# Antibody edits at the surface of a sporulation protein

The target is a sporulation protein, or possibly one domain of it. The site of interest consists mainly of β-strands and their connecting loops.

Target sequence: MTESIAELLAGLQVQRVRAGTGLRLELSGSVTVLVDSDFRLLAAGGVEHFYPQLGTGVSGGLAVLTGSRLTGAAVSPAGGLELAFDSGRRLVVPPDTAEHPWQIIGPDGPLFTAEPGGYLTG

The binder is an antibody Fv with a heavy chain (HC) and a light chain (LC).

Starting design: VH: QVQLVQSGAEVKKPGASVKVSCKASGYTFTSPTAHWVRQAPGQGLEWMGYILVVNGEPKYNEKFRGKATMTSDTSASTAYMELSSLRSDDTAVYYCAREAFFSVSYAYWGQGTTVTVSS VL: DIVMTQSPSTLSASVGDRVTITCKASQDVGENLAWYQQKPGKAPKLLISDASTLQSGVPSRFSGSGSGTEFTLTISSLQPDDFATYFCQQQSDDTSTFGQGTKLEIK

Here is the predicted structure of the unmutated complex.
């Protein structure tokens, strides 16, 4: 599971970042990462917390992801997602008990969906 | 098992330099940042800076600007720190550390490299 | 720079005691605080990340709490293995700062 997601995302470039009621990372290869729950952006200078459904503002740190390439991806045993970028930033999506925290969408539709409670469907 | 293995202890004279290495192995996921932390005898922990292993970009604690030079060899999964113009107050254990999955906290530590500077 | 001040500097306690160590930040660090344990001659060991998240393999008698400028590490029932030095660390800005350490000694 984790190895398949890492293989899919490896080397893809972030082409556009959209934020609103969720996060949308549009990647090269017509791959999109959707985040519909709280997430964090980790950097050596600190951790930024994002709460899209509470209407909290999106900091400029997300915009810095545009143009960066993914260097790694992993799914935790509890179903959280971590993406690593060549800038040294990491995007972390904790697992969620109430909603689908993240999805990966390919050119022909959904490839991976994180379910509430930490399991994945695809 | 994730392991950080550092180079061995060094004894140097004032004015010399030393280069400490830190090789990472056993990762299924590797954080991009390698940190350096020193501990003088009987003292606390002091952050020296970090290096982005993937591209070799460092960030220094201002106190160590000009004293420490951090580099990396991505193909060998190894970070380096060179200390120049050594003085007796550079005597310390120097640790490398790497961040935890899902966190910026240091889950993985090297065993430490003792550098002793004496005339 | 953000200054991290631990109290007490030295703490004497007996096996079975409840122990609390405090860490205060000179500026608001949110929840960006870690706790480490260090035994003589050994590298530090991460106990708590993000103020309150217990690391895998760390006994449940350890807990962390706090946010902003004041944080605590609690050991609910002290064991012989817990006699060590404890450090807090902030990672809220582009420099990282450790507290000065708290030495926990057997009474």
């Amino acid at each position: 599971m984790t190895e398949s997601i890492a293989e899919l995302l490896a080397g893809l470039q972030v082409q556009r970042v959209r934020a609103g009621t969720g996060l949308r990372l549009e990647l090269s290869g017509s791959v999109t990462v959707l985040v519909d729950s709280d997430f964090r952006l980790l950097a050596a200078g600190g951790v930024e917390h994002f709460y899209p459904q509470l209407g909290t503002g999106v900091s400029g740190g997300l915009a810095v992801l545009t143009g960066s390439r993914l260097t790694g991806a992993a799914v935790s045993p509890a179903g959280g997602l971590e993406l690593a970028f060549d800038s040294g930033r990491r995007l972390v999506v904790p697992p969620d008990t109430a909603e689908h925290p993240w999805q990966i969408i390919g050119p022909d539709g959904p490839l991976f969906t994180a379910e509430p409670g930490g399991y994945l469907t695809g | 098992q994730v392991q950080l293995v550092q180079s061995g202890a060094e004894v140097k004279k004032p004015g010399a330099s030393v280069k400490v290495s830190c090789k990472a192995s056993g990762y299924t996921f590797t954080s991009p940042t390698a940190h350096w932390v020193r501990q003088a005898p009987g003292q606390g922990l002091e952050w020296m800076g970090y290096i982005l292993v993937v591209n070799g970009e460092p960030k220094y604690n201002e106190k160590f600007r000009g004293k420490a030079t951090m580099t990396s060899d991505t193909s060998a999964s190894t970070a380096y720190m060179e200390l120049s113009s050594l003085r007796s107050d550079d005597t310390a254990v120097y640790y490398c550390a790497r961040e935890a999955f899902f966190s910026v906290s240091y889950a993985y530590w090297g065993q430490g490299t003792t550098v002793t500077v004496s005339s | 720079d953000i200054v991290m001040t631990q109290s007490p500097s030295t703490l004497s306690a007996s096996v079975g005691d409840r122990v609390t160590i405090t860490c205060k930040a000179s500026q608001d660090v949110g929840e960006n605080l870690a706790w480490y344990q260090q035994k003589p001659g050994k590298a530090p060991k991460l106990l708590i990340s993000d103020a309150s998240t217990l690391q895998s393999g760390v006994p449940s008698r350890f807990s962390g709490s706090g946010s902003g400028t004041e944080f605590t590490l609690t050991i609910s029932s002290l064991q012989p293995d817990d006699f060590a030095t404890y450090f807090c660390q902030q990672q809220s800005d582009d420099t990282s700062t450790f507290g000065q350490g708290t030495k926990l000694e057997i009474k």

Binder residues are labelled HC or LC and numbered sequentially along each chain, not by an antibody convention. Nothing here has been assayed; all structures and effects on binding are a model's predictions. Each variant is made from the best design so far, called the template, and compared with it.

## HC P32W and HC E99D

These edits leave the Fv a weaker predicted binder. The first puts a bulky indole in CDR-H1, and the second shortens an acidic side chain in CDR-H3. Neither the starting design nor this variant can be placed reliably on the target, so contacts cannot explain the difference. The starting design remains the template.

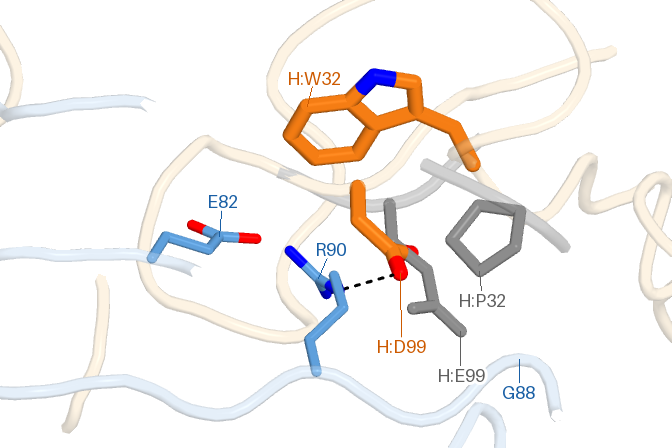
HC P32W and HC E99D are shown with target E82, G88 and R90, with old side chains gray, new ones orange and target residues blue. The close-ups each come from a single predicted structure, whose polar contacts are dashed; the discussion ignores those that don't recur across predictions.

## HC F29Y and LC D94V

Consider HC F29Y with LC D94V: predicted affinity is raised, and the Fv now takes a well-defined position. In CDR-H1, HC Y29 lies against target G72, A74, E82 and A84 and hydrogen-bonds to E82. In CDR-L3, LC V94 only grazes target A44 and G45.

Tyrosine plausibly suits this patch because glycine and alanine leave room for a ring, while a carboxylate offers a partner for its hydroxyl. The edits are not tested separately, however, and both enter the template.

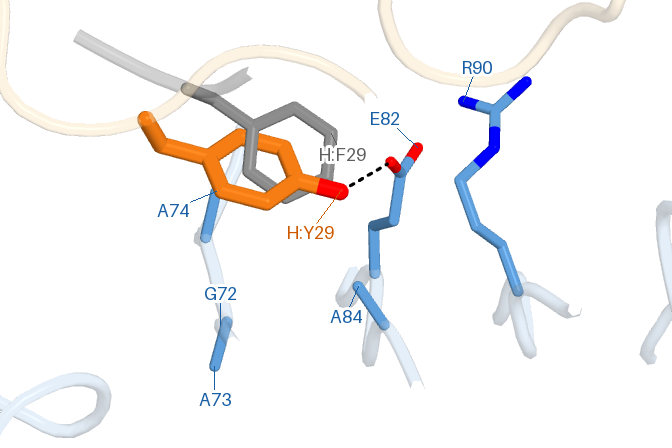
HC F29Y is shown with target G72, A73, A74, E82, A84 and R90.

## HC P32I and HC A100D

Per the model, binding after these edits moves sharply downward. In the template, HC P32 rests against target G88 and R90, and HC A100 makes a backbone hydrogen bond to that arginine. The variant has no dependable placement. An aspartate might seem a natural partner for arginine, but a salt bridge needs suitable geometry, and replacing proline may also reshape CDR-H1. Neither edit is kept.

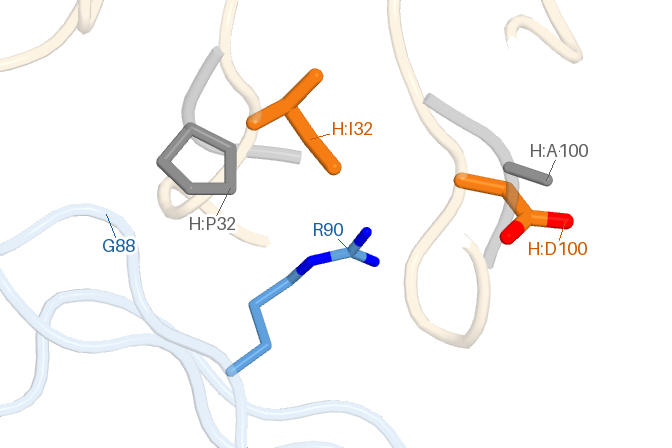
HC P32I and HC A100D are overlaid on the template's pose beside target G88 and R90.

## LC S92N

With LC S92N in place, the binder is predicted to outperform the template. Serine and asparagine alike make only glancing contact with target G45 and G46, so the contacts do not explain the gain. This CDR-L3 edit is carried forward.

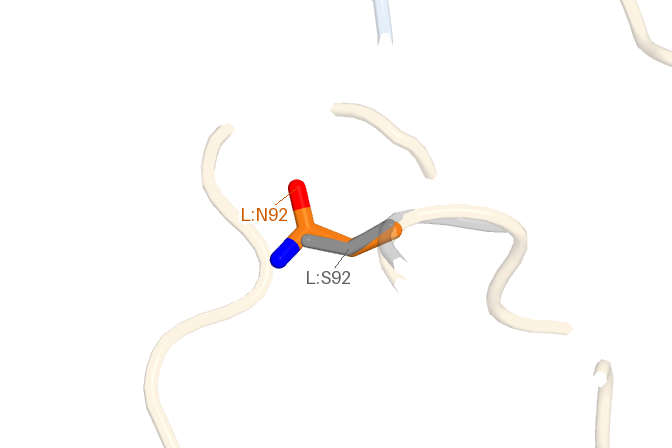
LC S92N is shown with no target residue near enough to draw.

## HC F101H and HC S103Y

This pair of CDR-H3 edits hurts predicted binding. HC F101 covers target A74, V75, S76 and E82, whereas the smaller, more polar histidine merely brushes target A74, E82 and R90. HC 103 keeps its backbone hydrogen bond to target R90.

Elsewhere, LC D50 gains a salt bridge with target R40, but three CDR-H2 contacts disappear: HC L52 with target G88, HC V54 with target T71, and the hydrogen bond from HC N55 to the backbone of target D86. The losses appear to outweigh the new ion pair, and the template stands.

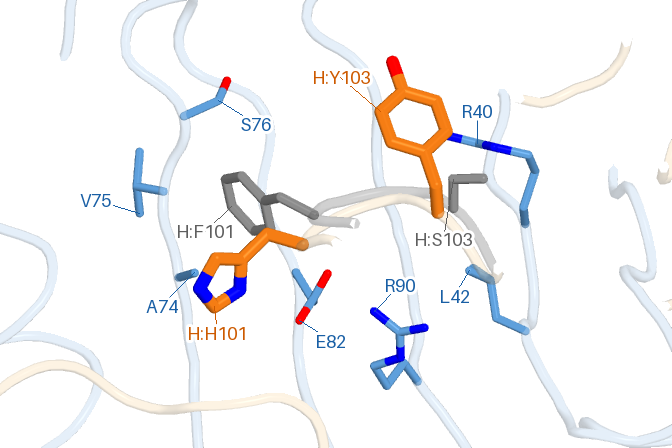
HC F101H and HC S103Y are shown with target R40, L42, A74, V75, S76, E82 and R90.

## HC S31E and LC D93T

These edits leave the Fv a much weaker predicted binder, with no settled position on the target. Both original residues are peripheral: HC S31 just reaches target R90, and LC D93 just reaches target G45. Such light contacts do not account for so large a loss. Both edits are dropped.

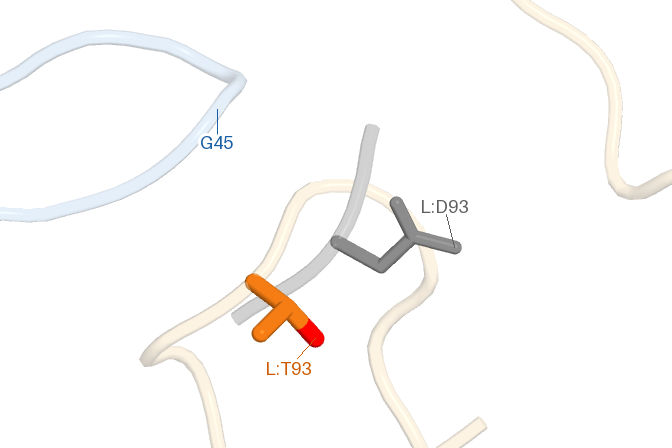
LC D93T is shown with target G45.

## HC T28K and HC F101K

Consider lysines at HC 28 and HC 101: modelled affinity is greatly lowered, and the binding arrangement becomes uncertain. In the template, HC T28 lightly contacts target E3, while HC F101 lies across target A74, V75, S76 and E82. Each lysine thus has a glutamate nearby, but any attraction may fail to repay the cost of putting a charge where a nonpolar ring sits. The template is unchanged.

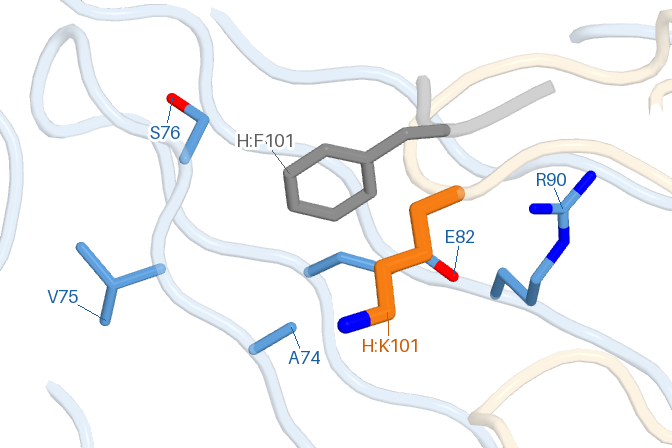
HC F101K is shown with target A74, V75, S76, E82 and R90.

## HC F102S

Computed binding after HC F102S moves steeply downward. The phenylalanine nestles among target S76, G80, L81, E82, V92, V93 and P94, with a backbone hydrogen bond to E82. With serine, no reliable complex emerges. Because serine retains the same backbone groups, this single edit suggests that the ring's broad packing anchors the interface. HC F102 stays.

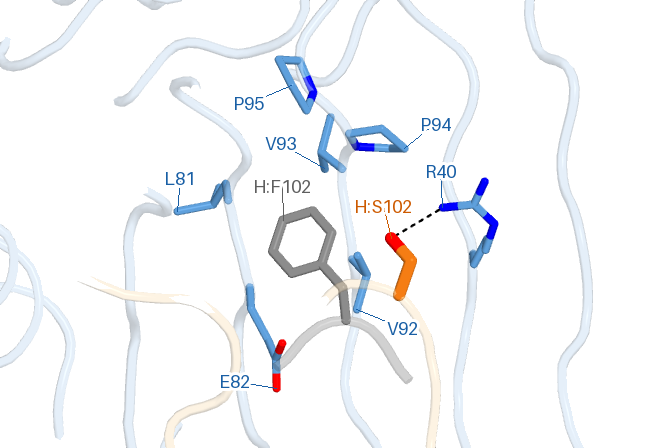
HC F102S is shown with target R40, L81, E82, V92, V93, P94 and P95.

## HC V104L and LC V94E

With these edits in place, the binder outperforms the template in the model. HC V104 meets target L42 and V47; the longer leucine keeps both and also reaches target G46. LC E94 settles against target A44, which valine only skims.

Fuller packing at either position could explain the gain. Since LC 94 is acidic again, as at the start, negative charge there appears tolerable. Both edits join the template.

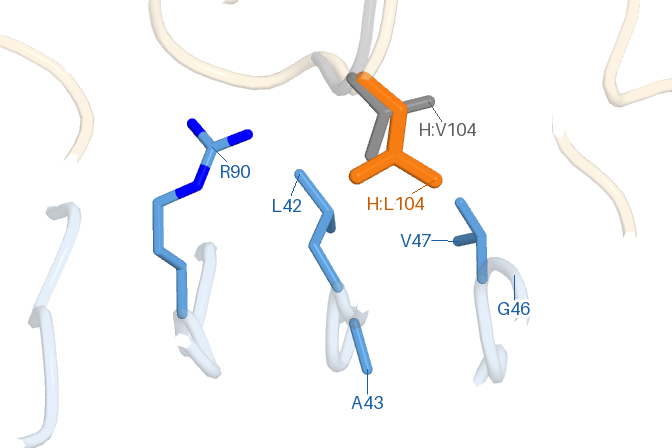
HC V104L is shown with target L42, A43, G46, V47 and R90.

## HC F101Q and LC Q91N

Together these edits badly hurt predicted binding. Like histidine before it, HC Q101 trades the phenylalanine's close packing for faint contact with target A74, E82 and R90. LC 91 stays marginal, shifting from target A44 and G46 to G45 and G46.

Other contacts rearrange. HC F102 gains target A74 and V75 but loses G80, HC V54 exchanges target T71 for D86, and HC L52 loses target S87. The HC F102 ring may be sliding toward the vacated surface without compensating. Neither edit is retained.

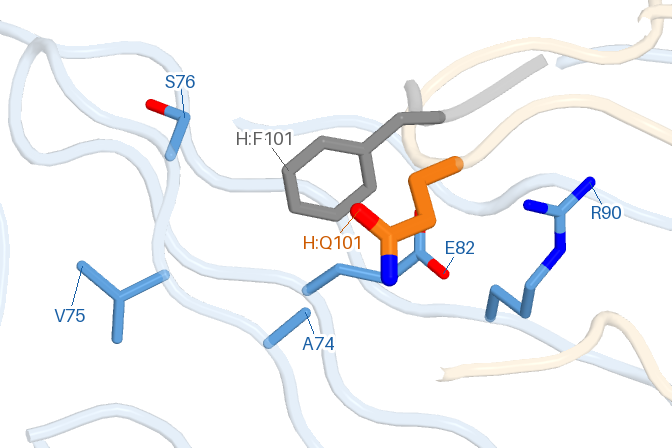
HC F101Q is shown with target A74, V75, S76, E82 and R90.

## HC Y29V and HC F102W

This pair leaves the Fv a far weaker binder in the model, which can no longer place it with confidence. Valine lacks both the ring that HC Y29 spreads over target G72, A73, A74, E82 and A84 and a hydroxyl to offer E82. Tryptophan may be too large for the space HC F102 occupies among target G80, L81, E82, V92 and V93. Either could be responsible, and both are discarded.

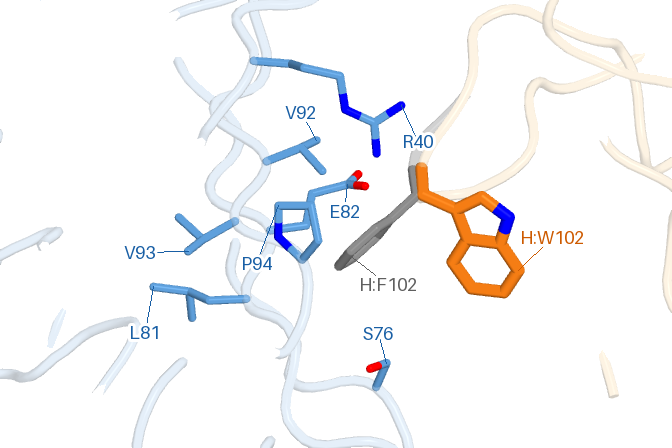
HC F102W is overlaid on the template's pose beside target R40, S76, L81, E82, V92, V93 and P94.

## HC L52S and HC F101H

Consider HC L52S with HC F101H: expected affinity is lowered substantially. HC L52 leans on target S87 and G88, whereas serine makes no lasting contact. HC H101 hydrogen-bonds to target E82 but gives up the phenylalanine's packing. HC F102 again picks up target A74 and V75, this time losing V93, and HC V54 loses target T71. The hydrogen bond seems a poor exchange for two nonpolar side chains, and the template is kept.

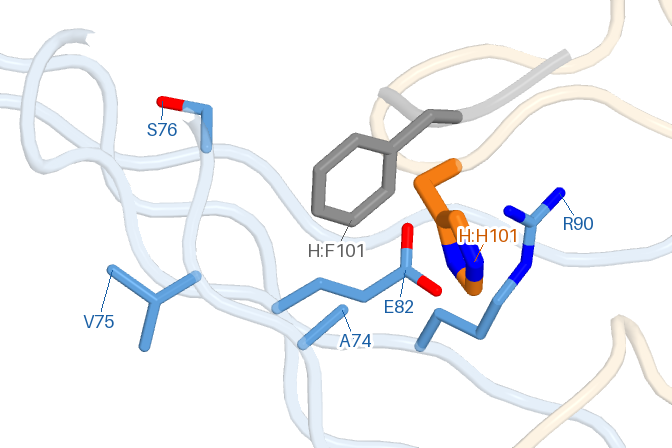
HC F101H is shown with target A74, V75, S76, E82 and R90.

## HC F101M and LC S96R

These edits help predicted binding. Methionine, flexible and nonpolar, preserves the packing against target A74, V75, S76 and E82, so HC 101 apparently need not be aromatic. LC S96 has no persistent target contact, while the longer arginine lies against target A44 and hydrogen-bonds to its backbone. HC F102 loses its contact with target V93. The gain cannot be assigned to either edit alone, and both pass into the template.

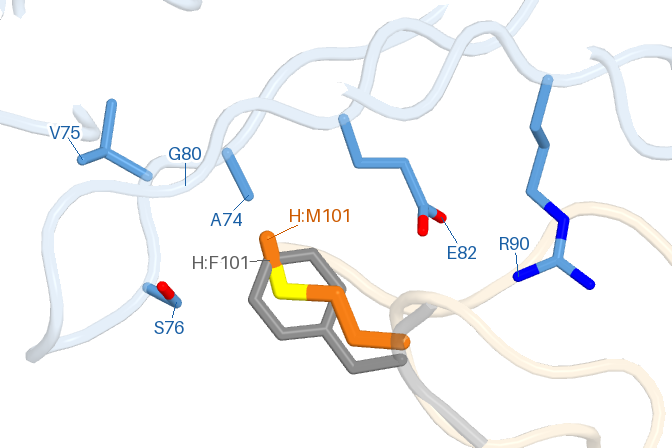
HC F101M is shown with target A74, V75, S76, G80, E82 and R90.

## HC L52N

Per the model, binding after HC L52N moves far downward. Asparagine replaces leucine's packing against target S87 and G88 with hydrogen bonds to the backbone of target D86 and S87, and HC V54 gains contact with target D86. Polar groups must shed water to pair at an interface, so the new bonds probably return less than the leucine provides. HC L52 is retained.

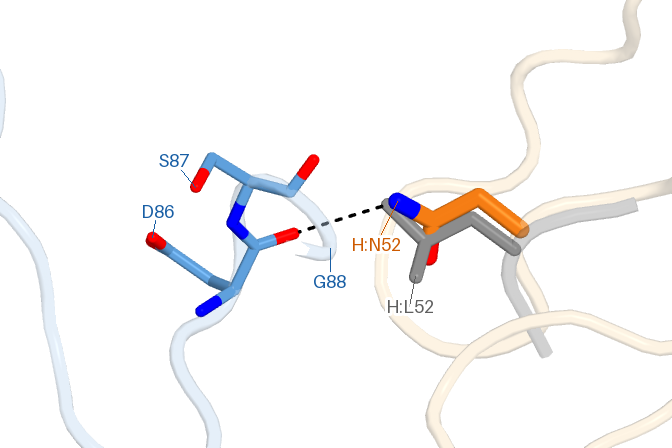
HC L52N is shown with target D86, S87 and G88.

## LC D93S

With LC D93S in place, the binder roughly matches the template in predicted affinity. Both side chains only skirt target A44 and G45, consistent with a charge that contributes little here. The template keeps its aspartate.

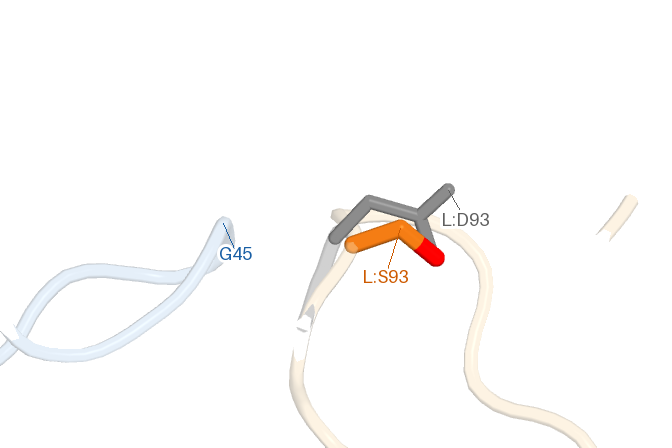
LC D93S is shown with target G45.

## The resulting design and the target's preferences

The best design is the template established by HC F101M and LC S96R. Relative to the start it carries HC F29Y, F101M and V104L with LC S92N, D94E and S96R. It is predicted to bind far better, through a confidently modelled interface.

Final design: VH: QVQLVQSGAEVKKPGASVKVSCKASGYTYTSPTAHWVRQAPGQGLEWMGYILVVNGEPKYNEKFRGKATMTSDTSASTAYMELSSLRSDDTAVYYCAREAMFSLSYAYWGQGTTVTVSS VL: DIVMTQSPSTLSASVGDRVTITCKASQDVGENLAWYQQKPGKAPKLLISDASTLQSGVPSRFSGSGSGTEFTLTISSLQPDDFATYFCQQQNDETRTFGQGTKLEIK

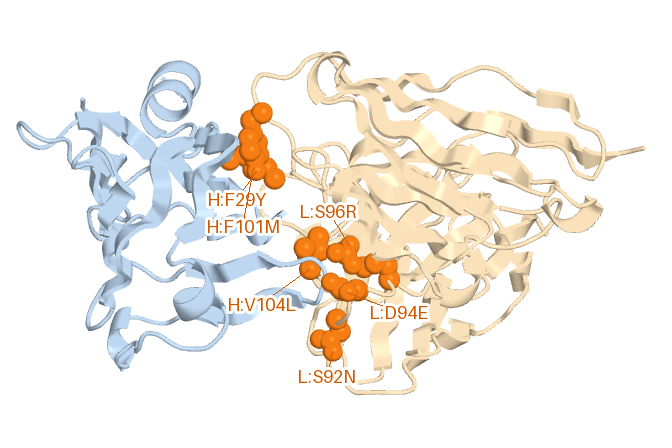
The final complex is shown with the target pale blue, the binder pale orange and side chains that differ from the start as orange spheres.

The predictions favor a CDR-H3 that lays nonpolar side chains across the target's strands: methionine or phenylalanine at HC 101, phenylalanine at HC 102 and leucine at HC 104. Around this core they favor tyrosine at HC 29, proline at HC 32 and leucine at HC 52. On the light chain, LC E94 and LC R96 meet target A44, and asparagine is preferred to serine at LC 92. Only the preferences at HC 52, HC 102 and LC 92 rest on single edits.

Two charged target residues organize most of the modelled polar contacts. Target E82 hydrogen-bonds with HC Y29 and the backbone of HC F102. Target R90 forms a salt bridge with HC E99 and backbone hydrogen bonds with HC A100 and HC S103. The predictions favor preserving this network and avoiding polar or charged replacements at HC 52, HC 101 and HC 102, even where they offer a new hydrogen bond.